Q: The target is an acylphosphatase from Parachlamydiales, possibly one domain of it: MEHSSQDVYEMHAIVKGEVQGVGFRALTRYQAQGLGLRGTVRNLSDGTVEIYAQGSKQRLEELIQKLKEEALPGQIEEASIEYFPIEQCHDDFRILH

The starting nanobody, numbered sequentially, is: DVQLVESGGGLVQPGGSLRLSCAASGRTFSIALMGWFRQAPGKAREFVVAILPSDSTYDAVSLEGRFTISRDNAKNTVYLQINSLRPEDTAVYYCASATKFIWNGFPRPEEYDYWGQGTLVTVSS

Structure prediction before any mutation:
């Protein structure tokens, strides 16, 4: 219905810090699944982690907050966030390699 | 691109209240970080309050909660409610927006993509 399509957005996040090789993608998938979010998480060649997550703006914010709370102090140096209207839904939340 | 137009400024008495408006153009309003900054004569532009796409808000701690931001996505408008006005609140108030923003950073002026021309608030002494 209109309500569900208007409430769902895609977040693109690039996370910088000590985030590769430390279980961060698994943590991301775990938290995203618990929030009912769909999308992907992958390591990028520059040492960052890229997240695409789809859901309500509130749940997308909760994902980022939970990752900051569960990361070690100083592990996440920064995260850039950009939201987009959703055009195509994912079926689940996957780690991409 | 986005255009931002502030309104609602004027002369007010100490202890009074004022509501500023920021009309935004563009299709990205509901997914933008929106913020208010102010600049007093001879001072640097300073952060006041911001609202995330989720409608979560945060403000400068030094302002003691006297400044409240809200948004109306249907009208593409952001509001700044200023309560308990003091003479030191006299400044030009600027609306700003960013479609890509830093989650763990302070909202610094250089991180915002678009700015309004400002609206003057004068609190009589």
């Amino acid at each position: 219905m209109e309500h569900s399509s208007q409430d769902v957005y895609e977040m693109h996040a690039i996370v910088k810090g000590e985030v590769q090789g430390v279980g961060f993608r698994a943590l991301t998938r775990y938290q995203a699944q618990g929030l009912g979010l769909r999308g992907t998480v992958r390591n990028l060649s520059d040492g960052t982690v890229e997240i695409y997550a789809q859901g309500s703006k509130q749940r997308l914010e909760e994902l980022i907050q939970k990752l900051k709370e569960e990361a070690l102090p100083g592990q996440i140096e920064e995260a850039s966030i950009e939201y987009f209207p959703i055009e195509q839904c994912h079926d689940d939340f996957r780690i991409l390699h | 691109d986005v255009q931002l137009v502030e309104s609602g400024g004027g002369l007010v008495q100490p202890g009074g209240s004022l509501r500023l408006s920021c009309a935004a153009s563009g299709r990205t309003f509901s997914i933008a970080l929106m913020g208010w900054f102010r600049q007093a004569p001879g001072k640097a532009r300073e952060f006041v309050v911001a609202i995330l796409p989720s409608d979560s808000t945060y403000d400068a701690v030094s302002l003691e909660g006297r400044f409240t931001i809200s948004r109306d996505n249907a009208k593409n408008t952001v509001y700044l409610q200023i309560n308990s006005l003091r003479p030191e609140d006299t400044a030009v108030y600027y609306c700003a927006s960013a479609t890509k923003f830093i989650w763990n950073g302070f909202p610094r002026p250089e991180e915002y993509d678009y700015w309004g021309q400002g609206t003057l608030v004068t609190v009589s002494s």

A: All structures and binding changes here are computed predictions, not experimental observations.

Q: How does the binder variant Pro53Ile fare against the start?

A: It is predicted to fare far worse. In CDR2, Pro53 rests against target Tyr83 and hydrogen-bonds through its backbone to target Lys57. With isoleucine, no reliable binding pose emerges, perhaps because proline's ring shapes the loop.

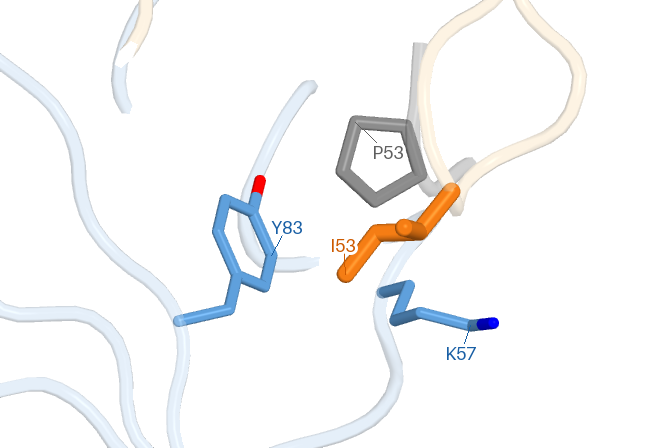
Pro53Ile, overlaid on the earlier pose near target Lys57 and Tyr83, with the old side chain gray, the new orange and target residues blue. Dashes in these pictures mark polar contacts in a single prediction; some don't hold up in repeat predictions, and the text doesn't count them.

Q: Up, down or flat: binding after Pro53Ser/Lys100Tyr/Asn104Val?

A: Sharply down in the prediction, with no dependable pose. Besides replacing the proline, this alters CDR3, where Lys100 lies against target Glu82 and Asn104 grazes target Lys68. No single mutation can be blamed.

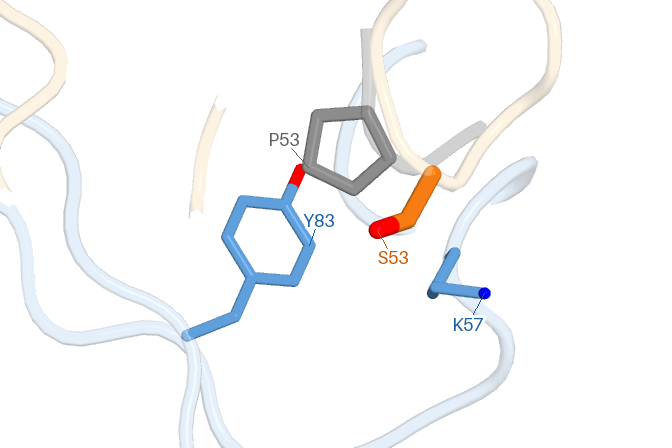
Pro53Ser, overlaid on the earlier pose beside target Lys57 and Tyr83.

Q: Is the binder improved by Leu52Asp/Ile102Val?

A: It appears not; predicted binding worsens greatly and the pose is uncertain. Leu52 skims target Glu61, so aspartate might introduce repulsion. Valine also shortens the side chain covering target Glu78 and Ser80.

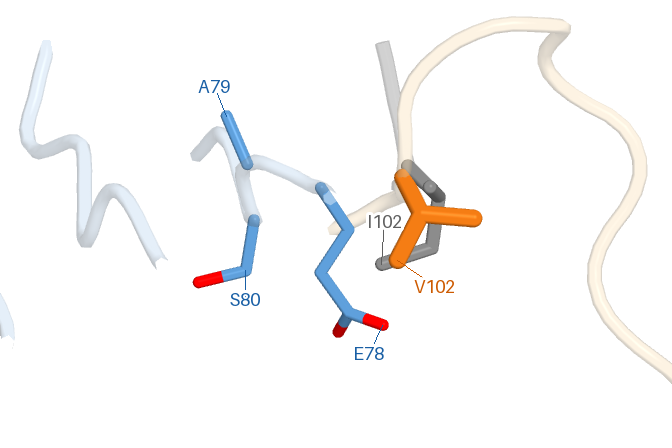
Ile102Val beside target Glu78, Ala79 and Ser80.

Q: How does Leu52Ile/Ser56Arg/Phe101Gln compare with the running best?

A: It is predicted to fare far worse, without a convincing pose. Alongside the change at 52, it replaces Ser56, which hydrogen-bonds to target Glu61, and the ring of Phe101, which lies on target Ile81 and Tyr83. Either loss could matter.

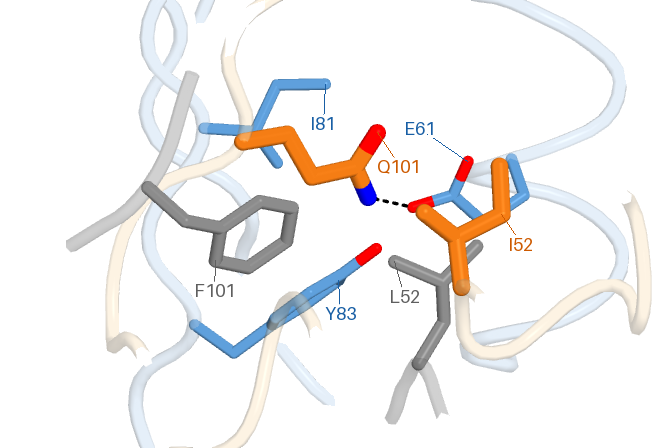
Phe101Gln and Leu52Ile with target Glu61, Ile81 and Tyr83.

Q: Does binding go up, down or stay flat after Phe101Trp?

A: It stays about flat in the prediction. Tryptophan keeps the backbone-to-backbone hydrogen bond with target Ile81 and still covers Ile81 and target Tyr83, suggesting that either ring suits this patch. The start remains the running best.

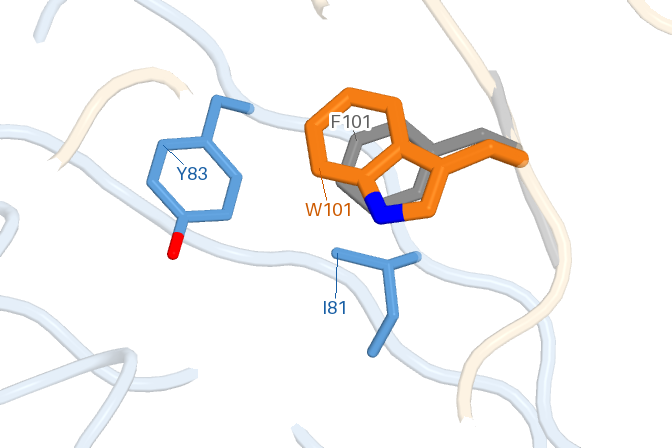
Phe101Trp beside target Ile81 and Tyr83.

Q: Is the binder improved by Tyr58Leu/Ile102Thr?

A: It appears so; predicted binding improves, and this becomes the running best. Neither residue at binder position 58 makes lasting target contact, and threonine, branched like isoleucine, still sits against target Glu78 and Ser80. These contacts don't explain the gain.

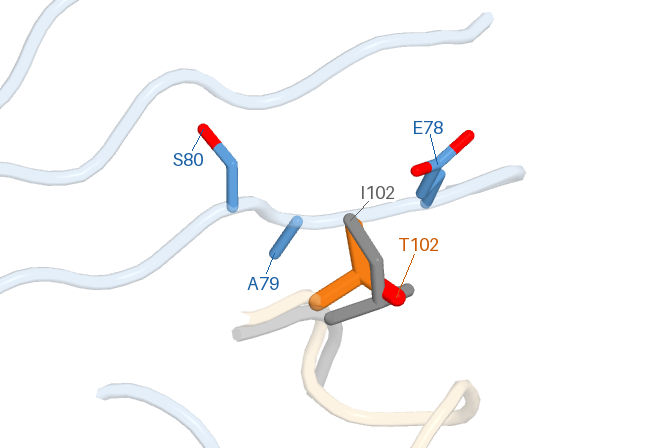
Ile102Thr beside target Glu78, Ala79 and Ser80.

Q: How does Pro53Ser/Trp103Leu fare?

A: Far worse, by prediction. Trp103 spans Glu61, Ile64 and Lys68 on the target's helix and Ile81 on its strand. Leucine keeps the backbone bond to target Ala79 and contact with both isoleucines, but loses Glu61 and Lys68.

Ser53 gives up target Tyr83 and makes backbone bonds to target Gln58 and Glu61. In CDR1, Ser30 loses target Lys57 and Ile31 loses target Tyr9 and Tyr83, while Phe29 moves in. The new contacts apparently don't compensate.

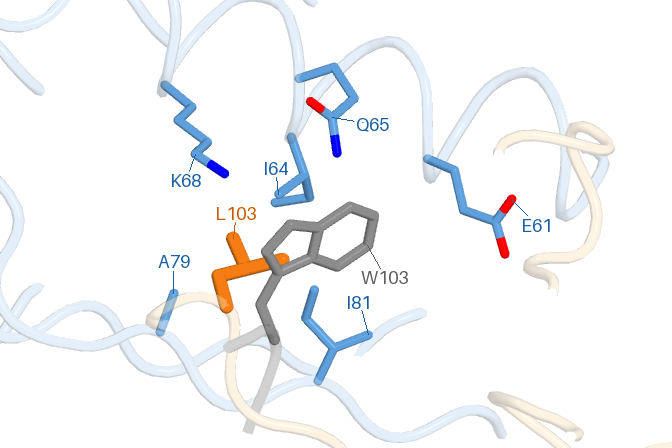
Trp103Leu among target Glu61, Ile64, Lys68, Ala79 and Ile81.

Q: Up, down or flat after Ser56Gly/Thr102Asn?

A: Far down, in the model. Glycine has no hydroxyl to bond with target Glu61, and Asn102 only brushes the strand at target Glu78 and Ser80. Binder Ser54 also loses a backbone bond to target Gln58. Phe101 gains contact with target Tyr83, but both mutated sites seem to lose their hold.

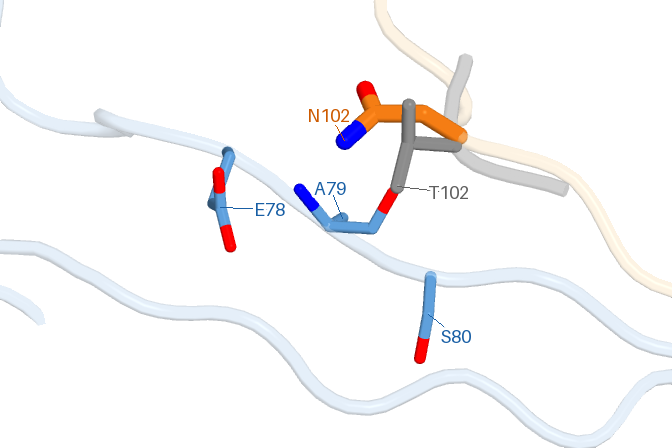
Thr102Asn beside target Glu78, Ala79 and Ser80.

Q: Does Ile31Lys/Asn104Tyr improve the binder?

A: It appears not; predicted binding falls steeply, with no credible pose. Ile31 nestles against target Tyr9 and Tyr83, where a charge may fit poorly. Tyrosine at 104 could also crowd target Lys68, which asparagine only skims.

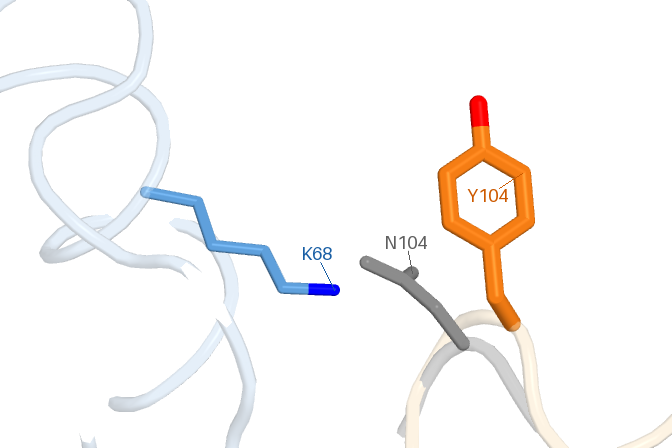
Asn104Tyr, overlaid on the earlier pose near target Lys68.

Q: How does Lys100Arg/Thr102Ile/Trp103Phe compare with the running best?

A: It is predicted to fare better, and all three mutations carry forward. Where lysine simply lies against target Glu82, arginine forms a salt bridge with it, hydrogen-bonds to target His12 and Ser80, and touches target Ile81. Its broad guanidinium group can serve several partners at once.

The restored Ile102 covers the same target residues as threonine. Phe103 retains target Glu61, Ile64 and Lys68 and the backbone bond to target Ala79. Arginine's network is a plausible cause, though this variant doesn't isolate it.

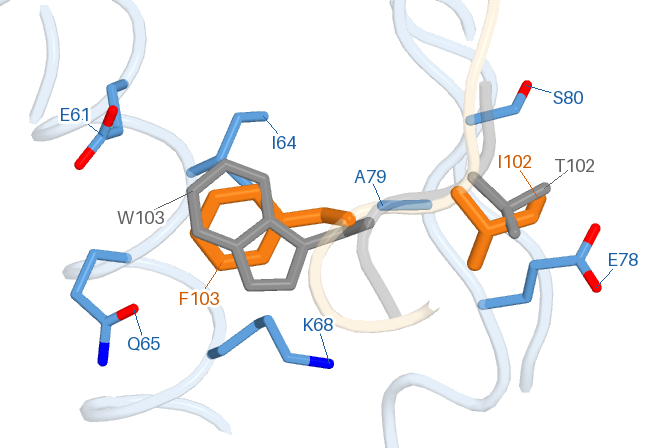
Trp103Phe and Thr102Ile with target Glu61, Ile64, Lys68, Glu78, Ala79 and Ser80.

Q: Up, down or flat after Leu52Met/Pro53Ile/Ser54Gln?

A: Predicted binding is far down, and no trustworthy pose emerges. Leu52 and Ser54 both sit against target Glu61, with Ser54 hydrogen-bonding to it and to target Gln58. Longer side chains may not fit, though Pro53Ile is already damaging alone in the starting design.

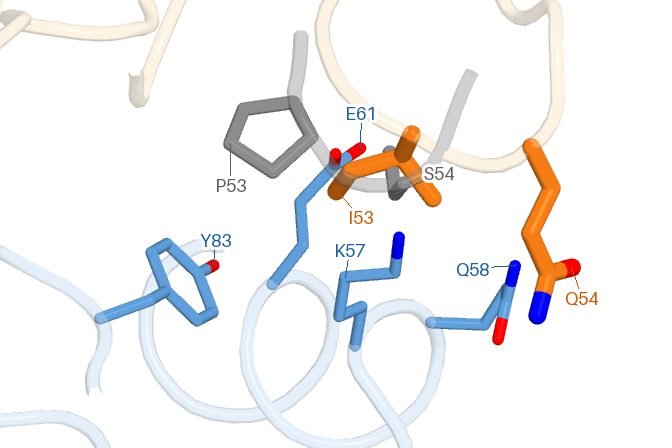
Ser54Gln and Pro53Ile, overlaid on the earlier pose near target Lys57, Gln58, Glu61 and Tyr83.

Q: Is the binder improved by Ser30Asp/Ser54Leu/Phe101Trp?

A: It appears not; computed binding is much weaker and the pose unresolved. Phe101Trp alone is about neutral in the starting design, so suspicion falls on the serines. Ser30 bonds through its backbone to target Lys57, and leucine at 54 cannot supply serine's hydroxyl to target Glu61.

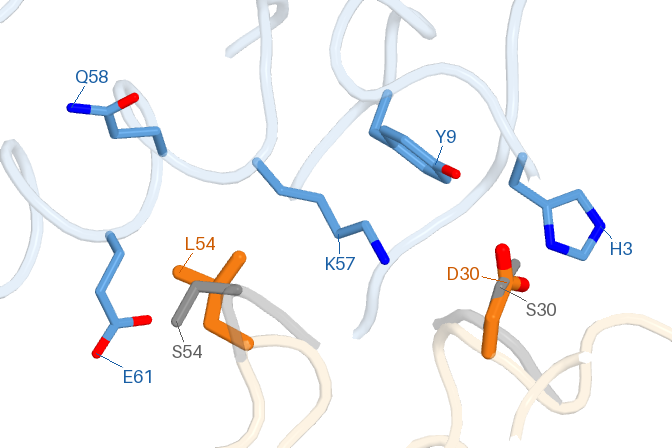
Ser54Leu and Ser30Asp with target Tyr9, Lys57, Gln58 and Glu61.

Q: How does Pro53Asp/Ser54Tyr/Thr99Arg fare?

A: Far worse in the prediction, and the binder shifts position. Asp53 trades target Lys57 and Tyr83 for a salt bridge with target Lys68. Tyr54 touches target Glu61 without serine's hydrogen bonds, and Arg99, like threonine, only grazes the target's strand. Phe29 moves in as Ser30 and Ile31 lose their contacts. The new salt bridge seemingly cannot offset the losses.

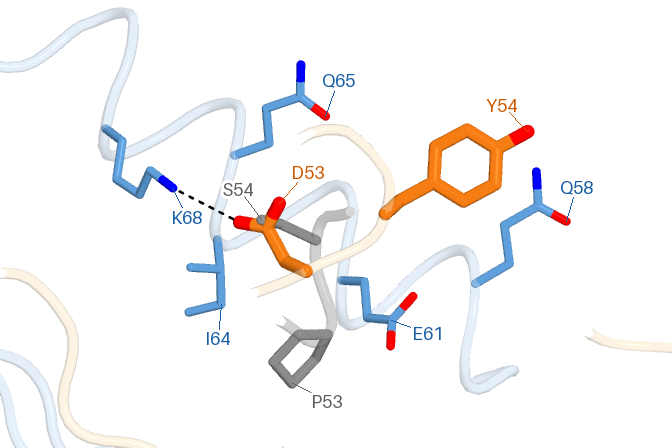
Ser54Tyr and Pro53Asp near target Gln58, Glu61 and Lys68, with the old binder overlaid on the new pose.

Q: Up, down or flat after Ser54Pro/Arg100Ile?

A: Steeply down, by prediction, with no settled pose. Proline removes the hydroxyl that bonds to target Glu61 and constrains the backbone near target Gln58. Isoleucine cannot reproduce arginine's polar bonds to target His12, Ser80 and Glu82. Either could be responsible.

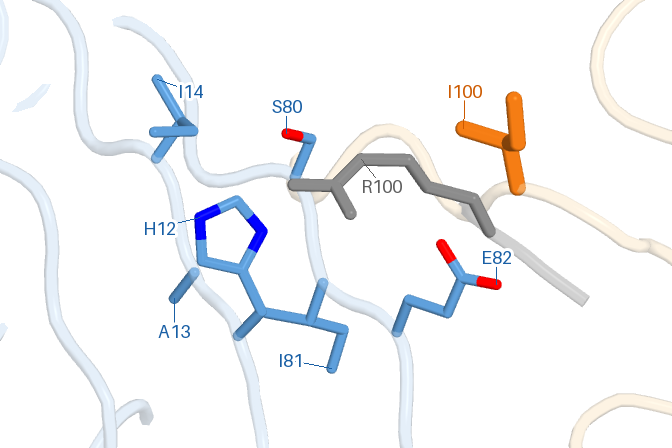
Arg100Ile, overlaid on the earlier pose near target His12, Ser80, Ile81 and Glu82.

Q: Does Phe29Trp improve the binder?

A: It appears so; predicted binding improves, making this the running best. Neither ring at this CDR1 position touches the target consistently, so contacts offer no explanation. An effect on loop shape is possible.

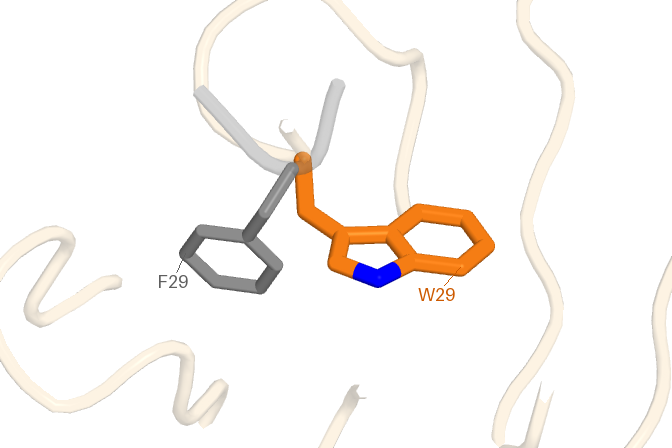
Phe29Trp, with no target residue close enough to be drawn.

Q: How does Arg100Lys compare with the running best?

A: It is predicted to fare worse, so arginine stays. Lysine still lies against target Glu82 but loses the salt bridge and the hydrogen bonds to target His12 and Ser80. This lone mutation suggests that arginine's reach and bonding geometry matter beyond its positive charge.

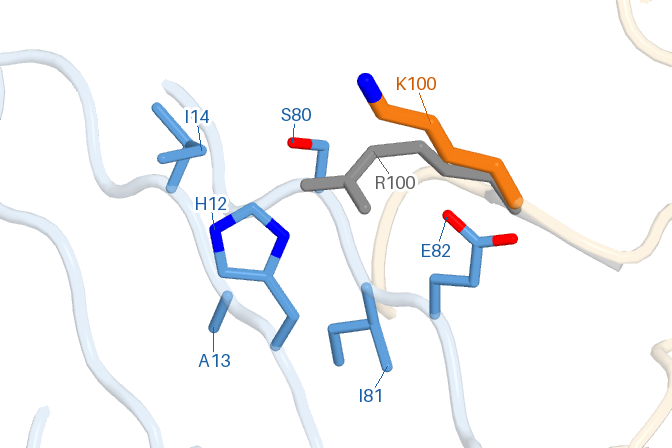
Arg100Lys beside target His12, Ser80, Ile81 and Glu82.

Q: Which design comes out best overall?

A: The one carrying Phe29Trp/Tyr58Leu/Lys100Arg/Trp103Phe, with a confidently modelled interface and far better predicted binding than the start: DVQLVESGGGLVQPGGSLRLSCAASGRTWSIALMGWFRQAPGKAREFVVAILPSDSTLDAVSLEGRFTISRDNAKNTVYLQINSLRPEDTAVYYCASATRFIFNGFPRPEEYDYWGQGTLVTVSS

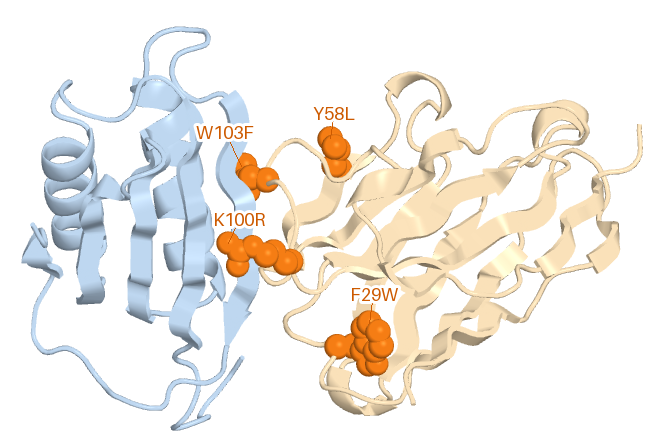
The final complex, with the target pale blue, the binder pale orange and side chains that differ from the start as orange spheres.

Q: What does this target want from a binder?

A: The predictions favor a CDR3 that pairs its backbone with target Ala79 and Ile81. Binder position 100 does best with arginine, engaging target His12, Ser80 and Glu82. Position 101 accepts phenylalanine or tryptophan over target Ile81 and Tyr83, 102 accommodates isoleucine or threonine, and 103 appears to suit an aromatic ring reaching the target's helix.

They also favor keeping binder Pro53 and Ile31 against target Tyr83, Ser30 by target Lys57, and small hydroxyl side chains at 54 and 56 for target Glu61. Trp29 helps for unclear reasons, while Leu58 is never tested alone.

They argue against replacing Pro53 or returning to lysine at 100. Replacing the CDR2 serines, putting a charge at 31 or using leucine at 103 also looks risky, though that evidence comes only from combined mutations.